Researcher: The target is a DUF6455 domain-containing protein from Hyphomicrobiales.

Target sequence: MRVDTIDERLALFRQMMIRAGFDPQFPLIPDEALRAGAQRCLGCQSGEECRDWLRQAEPGAPVPDFCRNAAHFAEWAAGQVTVEQDALDEAVHSLDR

Starting minibinder: SPALRYFKRIAKKRGHLWSEEGLEKLIRFFEKMLERGPSEEEREEILNIIKRLRRVLRRKRAQ

Structure prediction before any mutation:
Amino acid sequence: MRVDTIDERLALFRQMMIRAGFDPQFPLIPDEALRAGAQRCLGCQSGEECRDWLRQAEPGAPVPDFCRNAAHFAEWAAGQVTVEQDALDEAVHSLDR
Amino acid sequence: SPALRYFKRIAKKRGHLWSEEGLEKLIRFFEKMLERGPSEEEREEILNIIKRLRRVLRRKRAQ
Repeated sequence: MRVDTIDERLALFRQMMIRAGFDPQFPLIPDEALRAGAQRCLGCQSGEECRDWLRQAEPGAPVPDFCRNAAHFAEWAAGQVTVEQDALDEAVHSLDR
Repeated sequence: SPALRYFKRIAKKRGHLWSEEGLEKLIRFFEKMLERGPSEEEREEILNIIKRLRRVLRRKRAQ
């Protein structure tokens, strides 16, 4: 039986986060939230399901419920979308002056 | 335009996550950019983004 290394699990965490629509380079997620998410992934028993989903899921598919981070990723992506929609309202307002 | 570059990136990466109302606003933003006379290359890119966003919007409305 093979056990993932820490680096392998953190790579899965990053890949799932990106697939959820969240770019680590954009959002300002508190370090504590990122650490907690990574720790949930390190303790997760669903590594193979995670890999299978990453290979096969269509772009835009929601992160599946087996992932302990699915709700957190959705919350983070929704927060980023809110910021982006507010920025759009500001940009449109400037155009309408 | 910084705003145009920013929203082009967002549309490509997260357009599928935006609400129907948000997508309608984002499409209108790009339509306004077309009215301002971009280069031919930029115009073509903007039209492609609008086409893609309309496809996303149709899928959301079909739910």

Modeller: Every structure and outcome here is a computed prediction, with nothing measured experimentally.

Researcher: What does F7K/R14K in the binder do to the interaction?

Modeller: It is predicted to loosen it greatly, leaving no reliable pose. Binder Phe7 originally rests on target Ala87 and Leu88, a nonpolar patch ill suited to lysine. Binder Arg14 hydrogen-bonds to the target's Gly21 backbone and forms a salt bridge with its Glu84. Lysine keeps the charge but may not span both partners. Either mutation could be responsible, and the starting design remains our template.

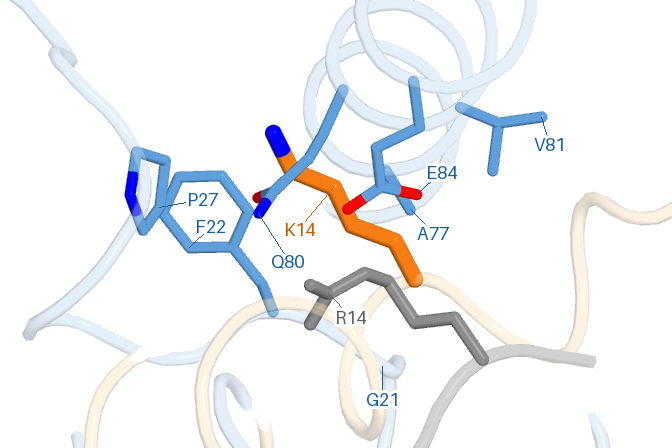
R14K overlaid on the earlier pose near target Gly21 and Glu84, with the old side chain gray, the new one orange and target residues blue. In every panel, a dashed line is a polar contact in that particular model; the text goes by what most predictions agree on, which may be fewer bonds.

Researcher: How would binding shift with Y6R/G22Y/F29L?

Modeller: It is expected to weaken sharply, with no dependable placement. Binder Tyr6 and Gly22 only graze the target, whereas Phe29 covers target Leu88, Val92 and Leu95. A smaller leucine may leave that hydrophobic surface poorly covered, though the trial doesn't isolate it.

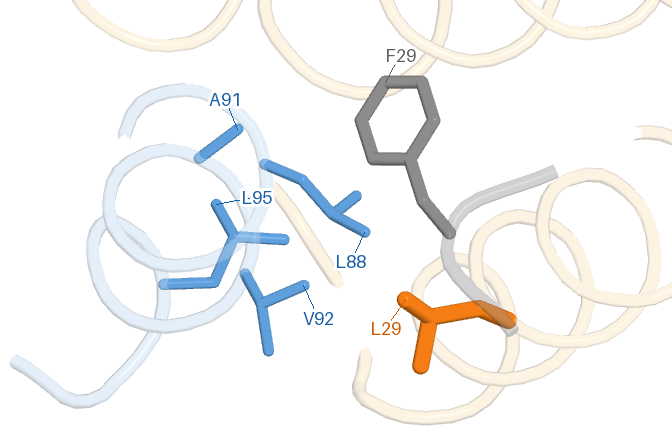
F29L beside target Leu88, Ala91, Val92 and Leu95.

Researcher: Does I10V/W18Y improve binding, or is it a liability?

Modeller: It improves predicted binding, and both mutations enter the template. Binder Val10 touches target Glu84 as isoleucine does. Binder Trp18 lies against target Val81, Glu84, Gln85 and Leu88; tyrosine gives up Leu88 but hydrogen-bonds to Glu84. Binder Tyr6 also settles against that glutamate, although the salt bridge from binder Lys13 to target Asp23 goes. The smaller pair may fit better around Glu84.

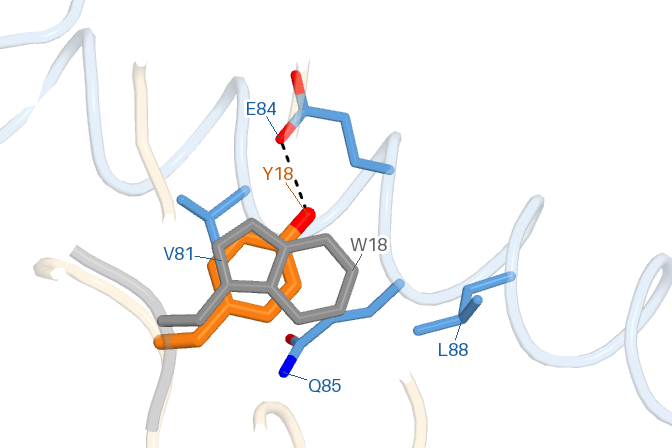
W18Y among target Val81, Glu84, Gln85 and Leu88.

Researcher: Is Y6L/Y18L beneficial, detrimental or neutral?

Modeller: Strongly detrimental in the prediction. Binder position 6 loses its contact with target Glu84. Binder Leu18 keeps only target Gln85, giving up the Val81 packing and the Glu84 hydrogen bond. A purely nonpolar side chain may sit poorly at this partly polar site. The template keeps both tyrosines.

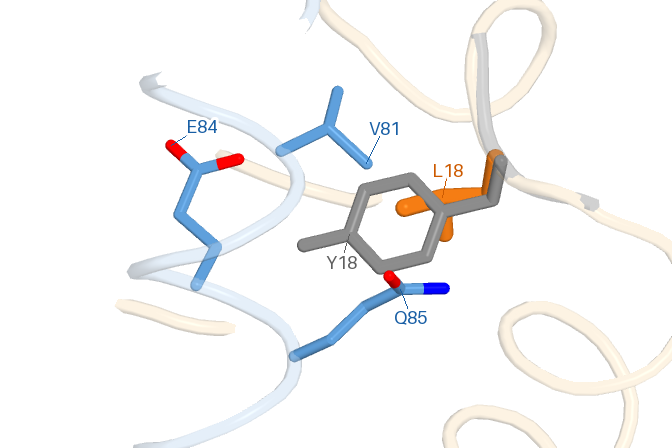
Y18L with target Val81, Glu84 and Gln85.

Researcher: Does R14V/M33N give the target a stronger partner than the template?

Modeller: No, a much weaker one is predicted, with no convincing bound arrangement. Valine cannot reproduce binder Arg14's polar bonds to target Gly21 and Glu84, and asparagine is a short, polar substitute for binder Met33 against target Leu95. Either loss could matter.

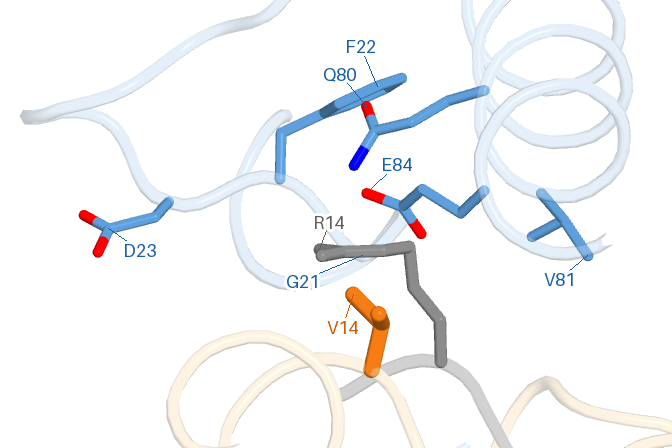
R14V near target Gly21, Gln80, Val81 and Glu84.

Researcher: What is the outlook for complex formation with R9Y/G22F/K25E?

Modeller: It is predicted to be heavily disfavoured, and the pose is uncertain. Binder Lys25 lies along target Leu88 and pairs with target Asp89, so glutamate there plausibly brings repulsion. Binder Arg9 and Gly22 hardly reach the target, but bulky rings in their place could also interfere.

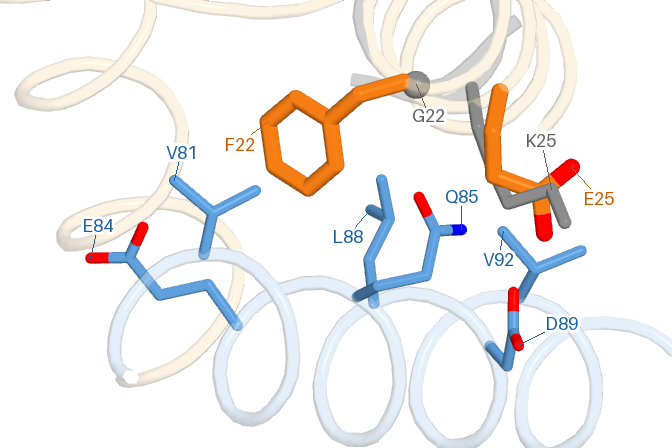
K25E and G22F near target Gln85, Leu88 and Asp89.

Researcher: What does F7Y/K32R do to the interaction?

Modeller: It loosens the modelled interaction. Binder Arg32 preserves lysine's contact with target Leu95 and its salt bridge to Asp96. Binder Tyr7 keeps target Leu88 and gains a hydrogen bond to the Glu84 backbone, but loses Ala87, while binder Arg14 stops packing against Glu84. The extra hydroxyl may cost more in fit than it returns.

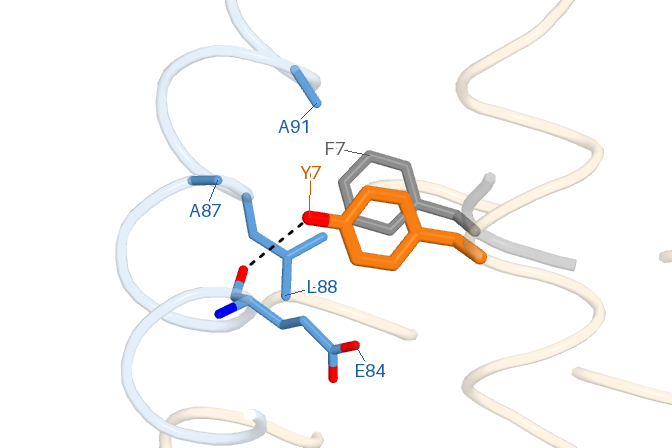
F7Y beside target Glu84, Ala87 and Leu88.

Researcher: How would binding shift if the binder took on K25E/F29H?

Modeller: It is predicted to weaken greatly, with no trustworthy pose. Binder position 25 again turns negative opposite target Asp89. Histidine also puts a smaller, more polar ring where binder Phe29 covers target Leu88, Ala91 and Leu95. Both charge pairing and hydrophobic cover probably suffer.

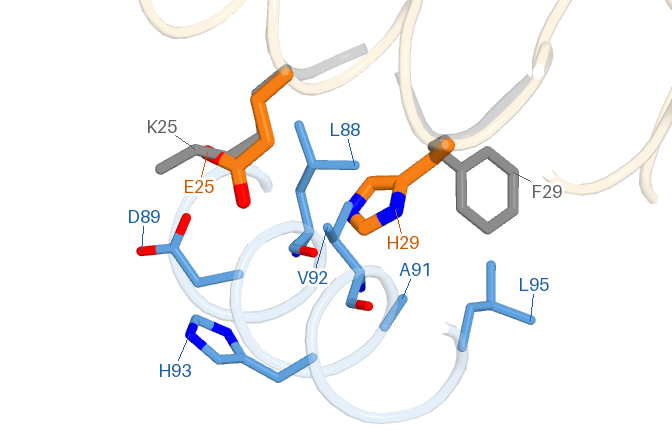
F29H and K25E overlaid on the earlier pose, with target Leu88, Asp89, Ala91 and Leu95.

Researcher: Is K13F/G22Q an improvement or a liability?

Modeller: An improvement in predicted binding, so both join the template. Binder Lys13 only brushes target Gly21, whereas Phe13 lies against target Phe22 and Asp23. Binder Gln22 reaches target Gln85, which glycine scarcely touches. Binder His16 gains a hydrogen bond to the target's Arg19 backbone, though binder Leu17 and Tyr18 lose some packing. The new ring may help by giving the target's loop a broad surface to rest on.

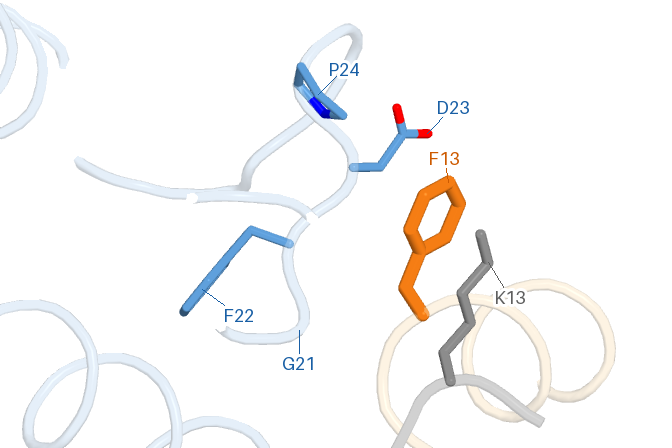
K13F beside target Gly21, Phe22, Asp23 and Pro24.

Researcher: Which label fits F7M/M33F: beneficial, detrimental or neutral?

Modeller: Detrimental, as computed. Binder Met7 still meets target Ala87 and Leu88, and binder Phe33 still meets target Leu95, so the direct contacts don't explain it. Elsewhere, despite some added packing, binder Tyr6 leaves target Glu84 and binder Arg28 leaves target Val92 and Asp96. The changed shapes may shift how the helices sit.

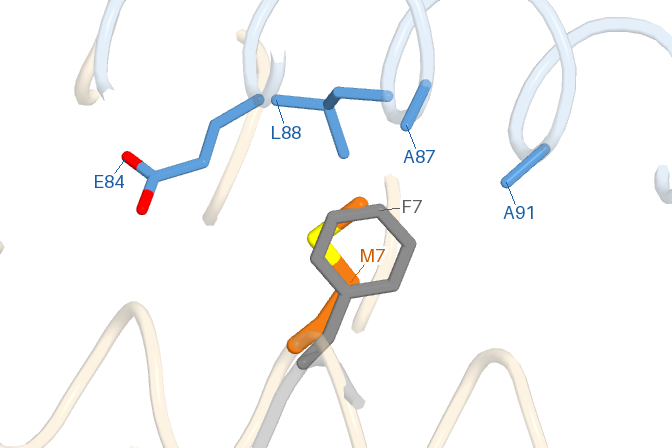
F7M with target Glu84, Ala87, Leu88 and Ala91.

Researcher: Would F7E/R14K make a stronger partner than the template?

Modeller: No, a far weaker one in the prediction, with no settled pose. Glutamate brings charge to where binder Phe7 covers target Ala87 and Leu88. Lysine lacks the branched, hydrogen-bonding head of binder Arg14, which links target Gly21 and Glu84. Their effects can't be separated here.

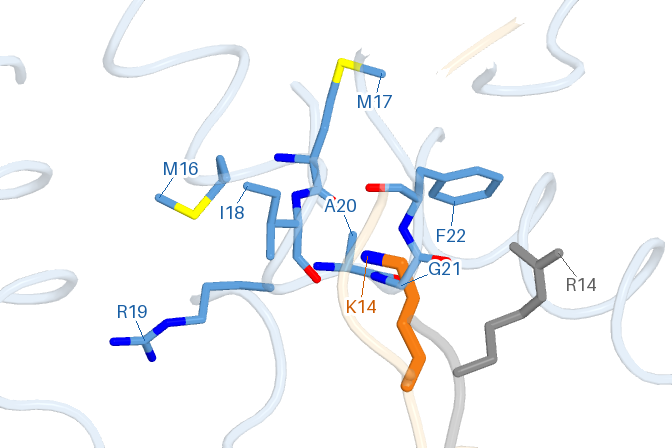
R14K overlaid on the earlier pose, with target Ile18, Arg19, Gly21 and Phe22.

Researcher: What do you predict for complex formation with Y6F/K32L/I49S?

Modeller: It is predicted to be favoured, and all three pass into the template. Binder Phe6 keeps tyrosine's contact with target Glu84. Binder Leu32 gives up lysine's salt bridge to target Asp96 but stays on Val92 and Leu95, whose nonpolar surface may suit it. Binder position 49 has no steady target contact before or after. The contacts don't clearly account for the gain.

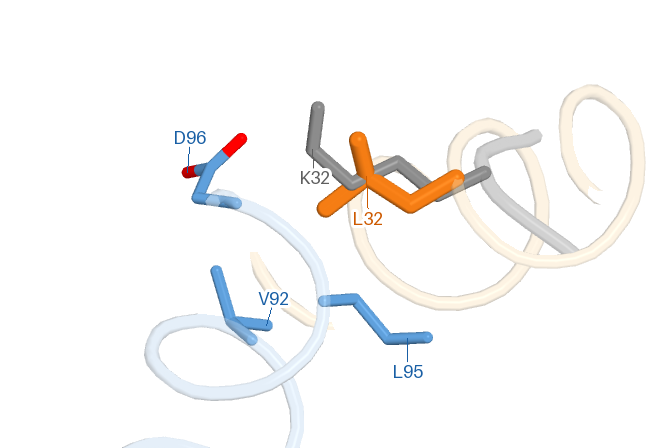
K32L beside target Val92, Leu95 and Asp96.

Researcher: What does K25R/L26Y/L32M do to the interaction?

Modeller: It is predicted to loosen it. All three positions keep their partners, and binder Arg25 even adds a hydrogen bond to target Gln85. However, binder Arg28 loses its salt bridge to target Asp96, and binder Met33 leaves target Leu95. Fitting the larger binder Tyr26 against target Leu88 may displace the binder's second helix.

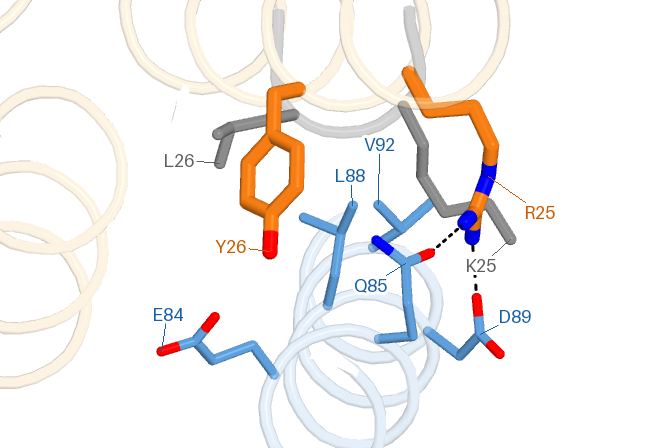
K25R and L26Y near target Gln85, Leu88 and Asp89.

Researcher: How would binding shift with F13Y/R14Y?

Modeller: It is expected to fall steeply, and no reliable complex emerges. Binder Phe13 sits against target Ile18, Phe22 and Asp23, where an added hydroxyl may fit poorly. Tyrosine at binder position 14 also removes the positive charge paired with target Glu84, plausibly the greater loss.

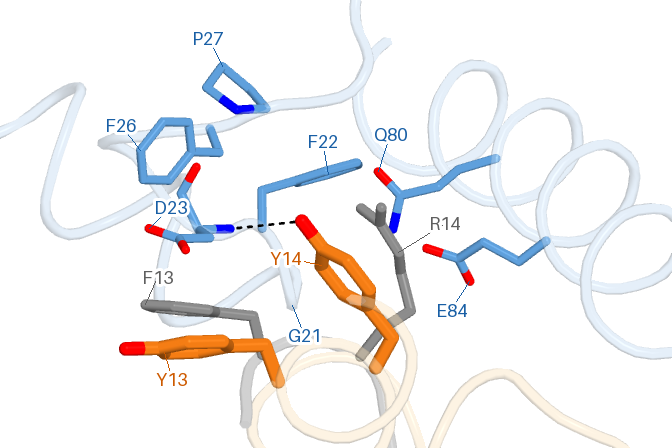
R14Y and F13Y near target Gly21, Phe22, Asp23 and Glu84.

Researcher: Does Q22G/L32K/M33L improve binding, or is it a liability?

Modeller: Neither; predicted binding is about the same, so the template stays. Binder Gly22 loses the packing against target Gln85, and binder Leu33 takes over methionine's contact with target Leu95. Binder Lys32 regains the salt bridge to target Asp96 as binder Arg28 loses it. These exchanges, with some new packing elsewhere, may balance out.

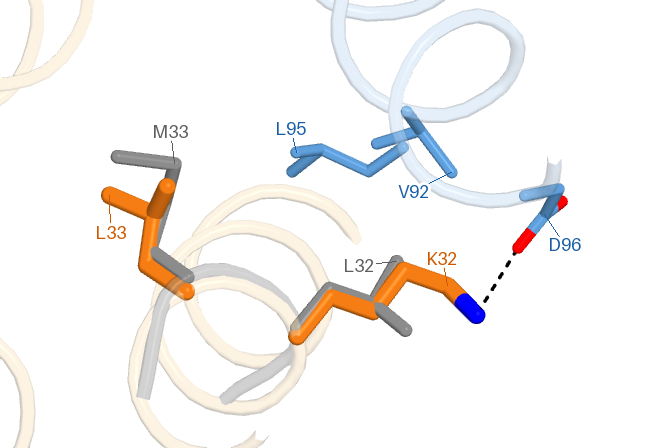
L32K and M33L beside target Val92, Leu95 and Asp96.

Researcher: Is F7V/R14L/R59N beneficial, detrimental or neutral?

Modeller: Severely detrimental as modelled, with the placement unresolved. Valine offers less surface than binder Phe7 to target Ala87 and Leu88, and leucine cannot make binder Arg14's polar bonds. Binder Arg59 only skims target Pro59, so its replacement seems a less likely cause.

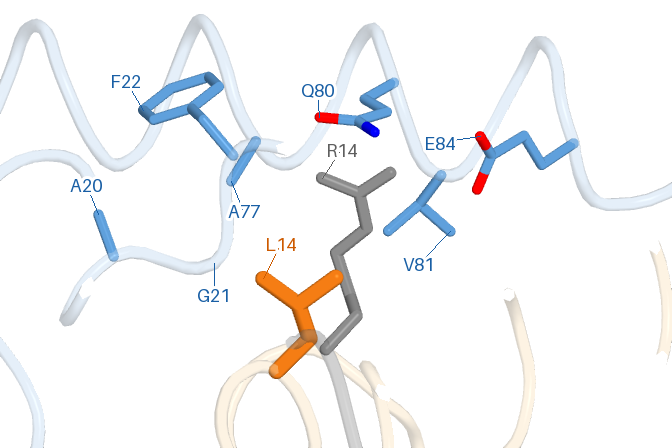
R14L near target Gly21, Gln80, Val81 and Glu84.

Researcher: Does F6L/Y18Q give the target a stronger partner?

Modeller: No, a roughly equivalent one is predicted, and the template stands. Binder Leu6 keeps phenylalanine's contact with target Glu84. Binder Gln18 loses tyrosine's hydrogen bond to that residue and only grazes target Val81, which binder Leu17 now meets. That bond therefore seems dispensable here. The contrast with Y6L/Y18L could reflect glutamine's polarity or the different template.

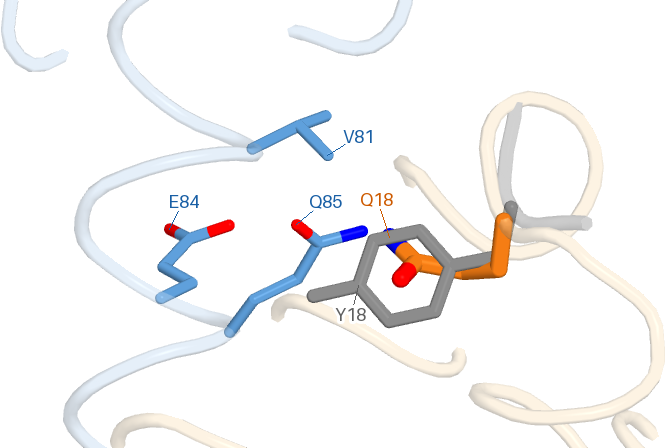
Y18Q with target Val81, Glu84 and Gln85.

Researcher: What happens to complex formation with V10Y/F13K?

Modeller: It is predicted to be strongly disfavoured. Binder Lys13 gives up phenylalanine's contacts with target Ile18, Phe22 and Asp23, and binder His16 loses its bond to the target's Arg19 backbone. Binder Tyr10 still touches target Glu84, but binder Phe6 no longer does. This fits a useful role for Phe13, though crowding by Tyr10 could contribute.

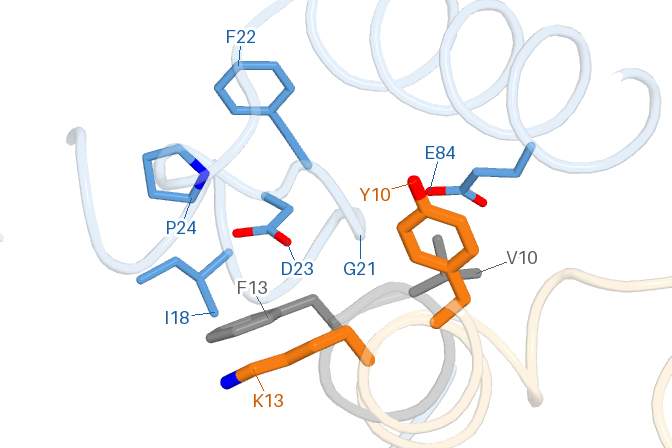
F13K and V10Y near target Ile18, Phe22, Asp23 and Glu84.

Researcher: Which design is best overall?

Modeller: The one carrying Y6F/I10V/K13F/W18Y/G22Q/K32L/I49S. It is predicted to bind far better than the start, with a confidently modelled interface.

Final sequence: SPALRFFKRVAKFRGHLYSEEQLEKLIRFFELMLERGPSEEEREEILNSIKRLRRVLRRKRAQ

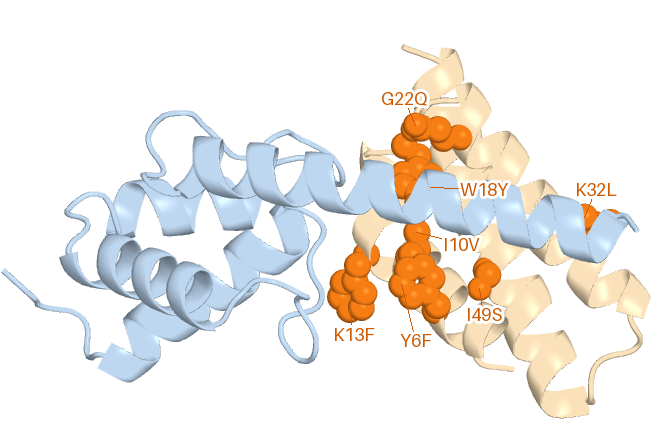
The whole final complex, with the target pale blue, the binder pale orange and side chains that differ from the start as orange spheres.

Researcher: What does this target want from a binder?

Modeller: The predictions favour arginine at binder position 14, linking the target's Gly21 backbone to its Glu84. Every variant replacing it fares far worse, though always with other mutations alongside. Next to it, they favour binder Phe13 against the target's loop, with binder His16 bonding to the target's Arg19 backbone. Around target Glu84, the best design uses a compact Val10 with Phe6 and Tyr18, although Leu6 with Gln18 does about as well.

Along the target's hydrophobic stripe from Ala87 to Leu95, they favour binder Phe7, Leu26 and Phe29, with methionine or leucine at 33 and leucine or lysine at 32. Positive binder residues flank that stripe, Lys25 facing target Asp89 and Arg28 facing target Asp96.

Because the mutations come in groups, the cautions are inferences. The predictions argue against charge at binder position 7, an acid at 25, a smaller or more polar side chain at 29, and bulky rings at 10, 22 or 26.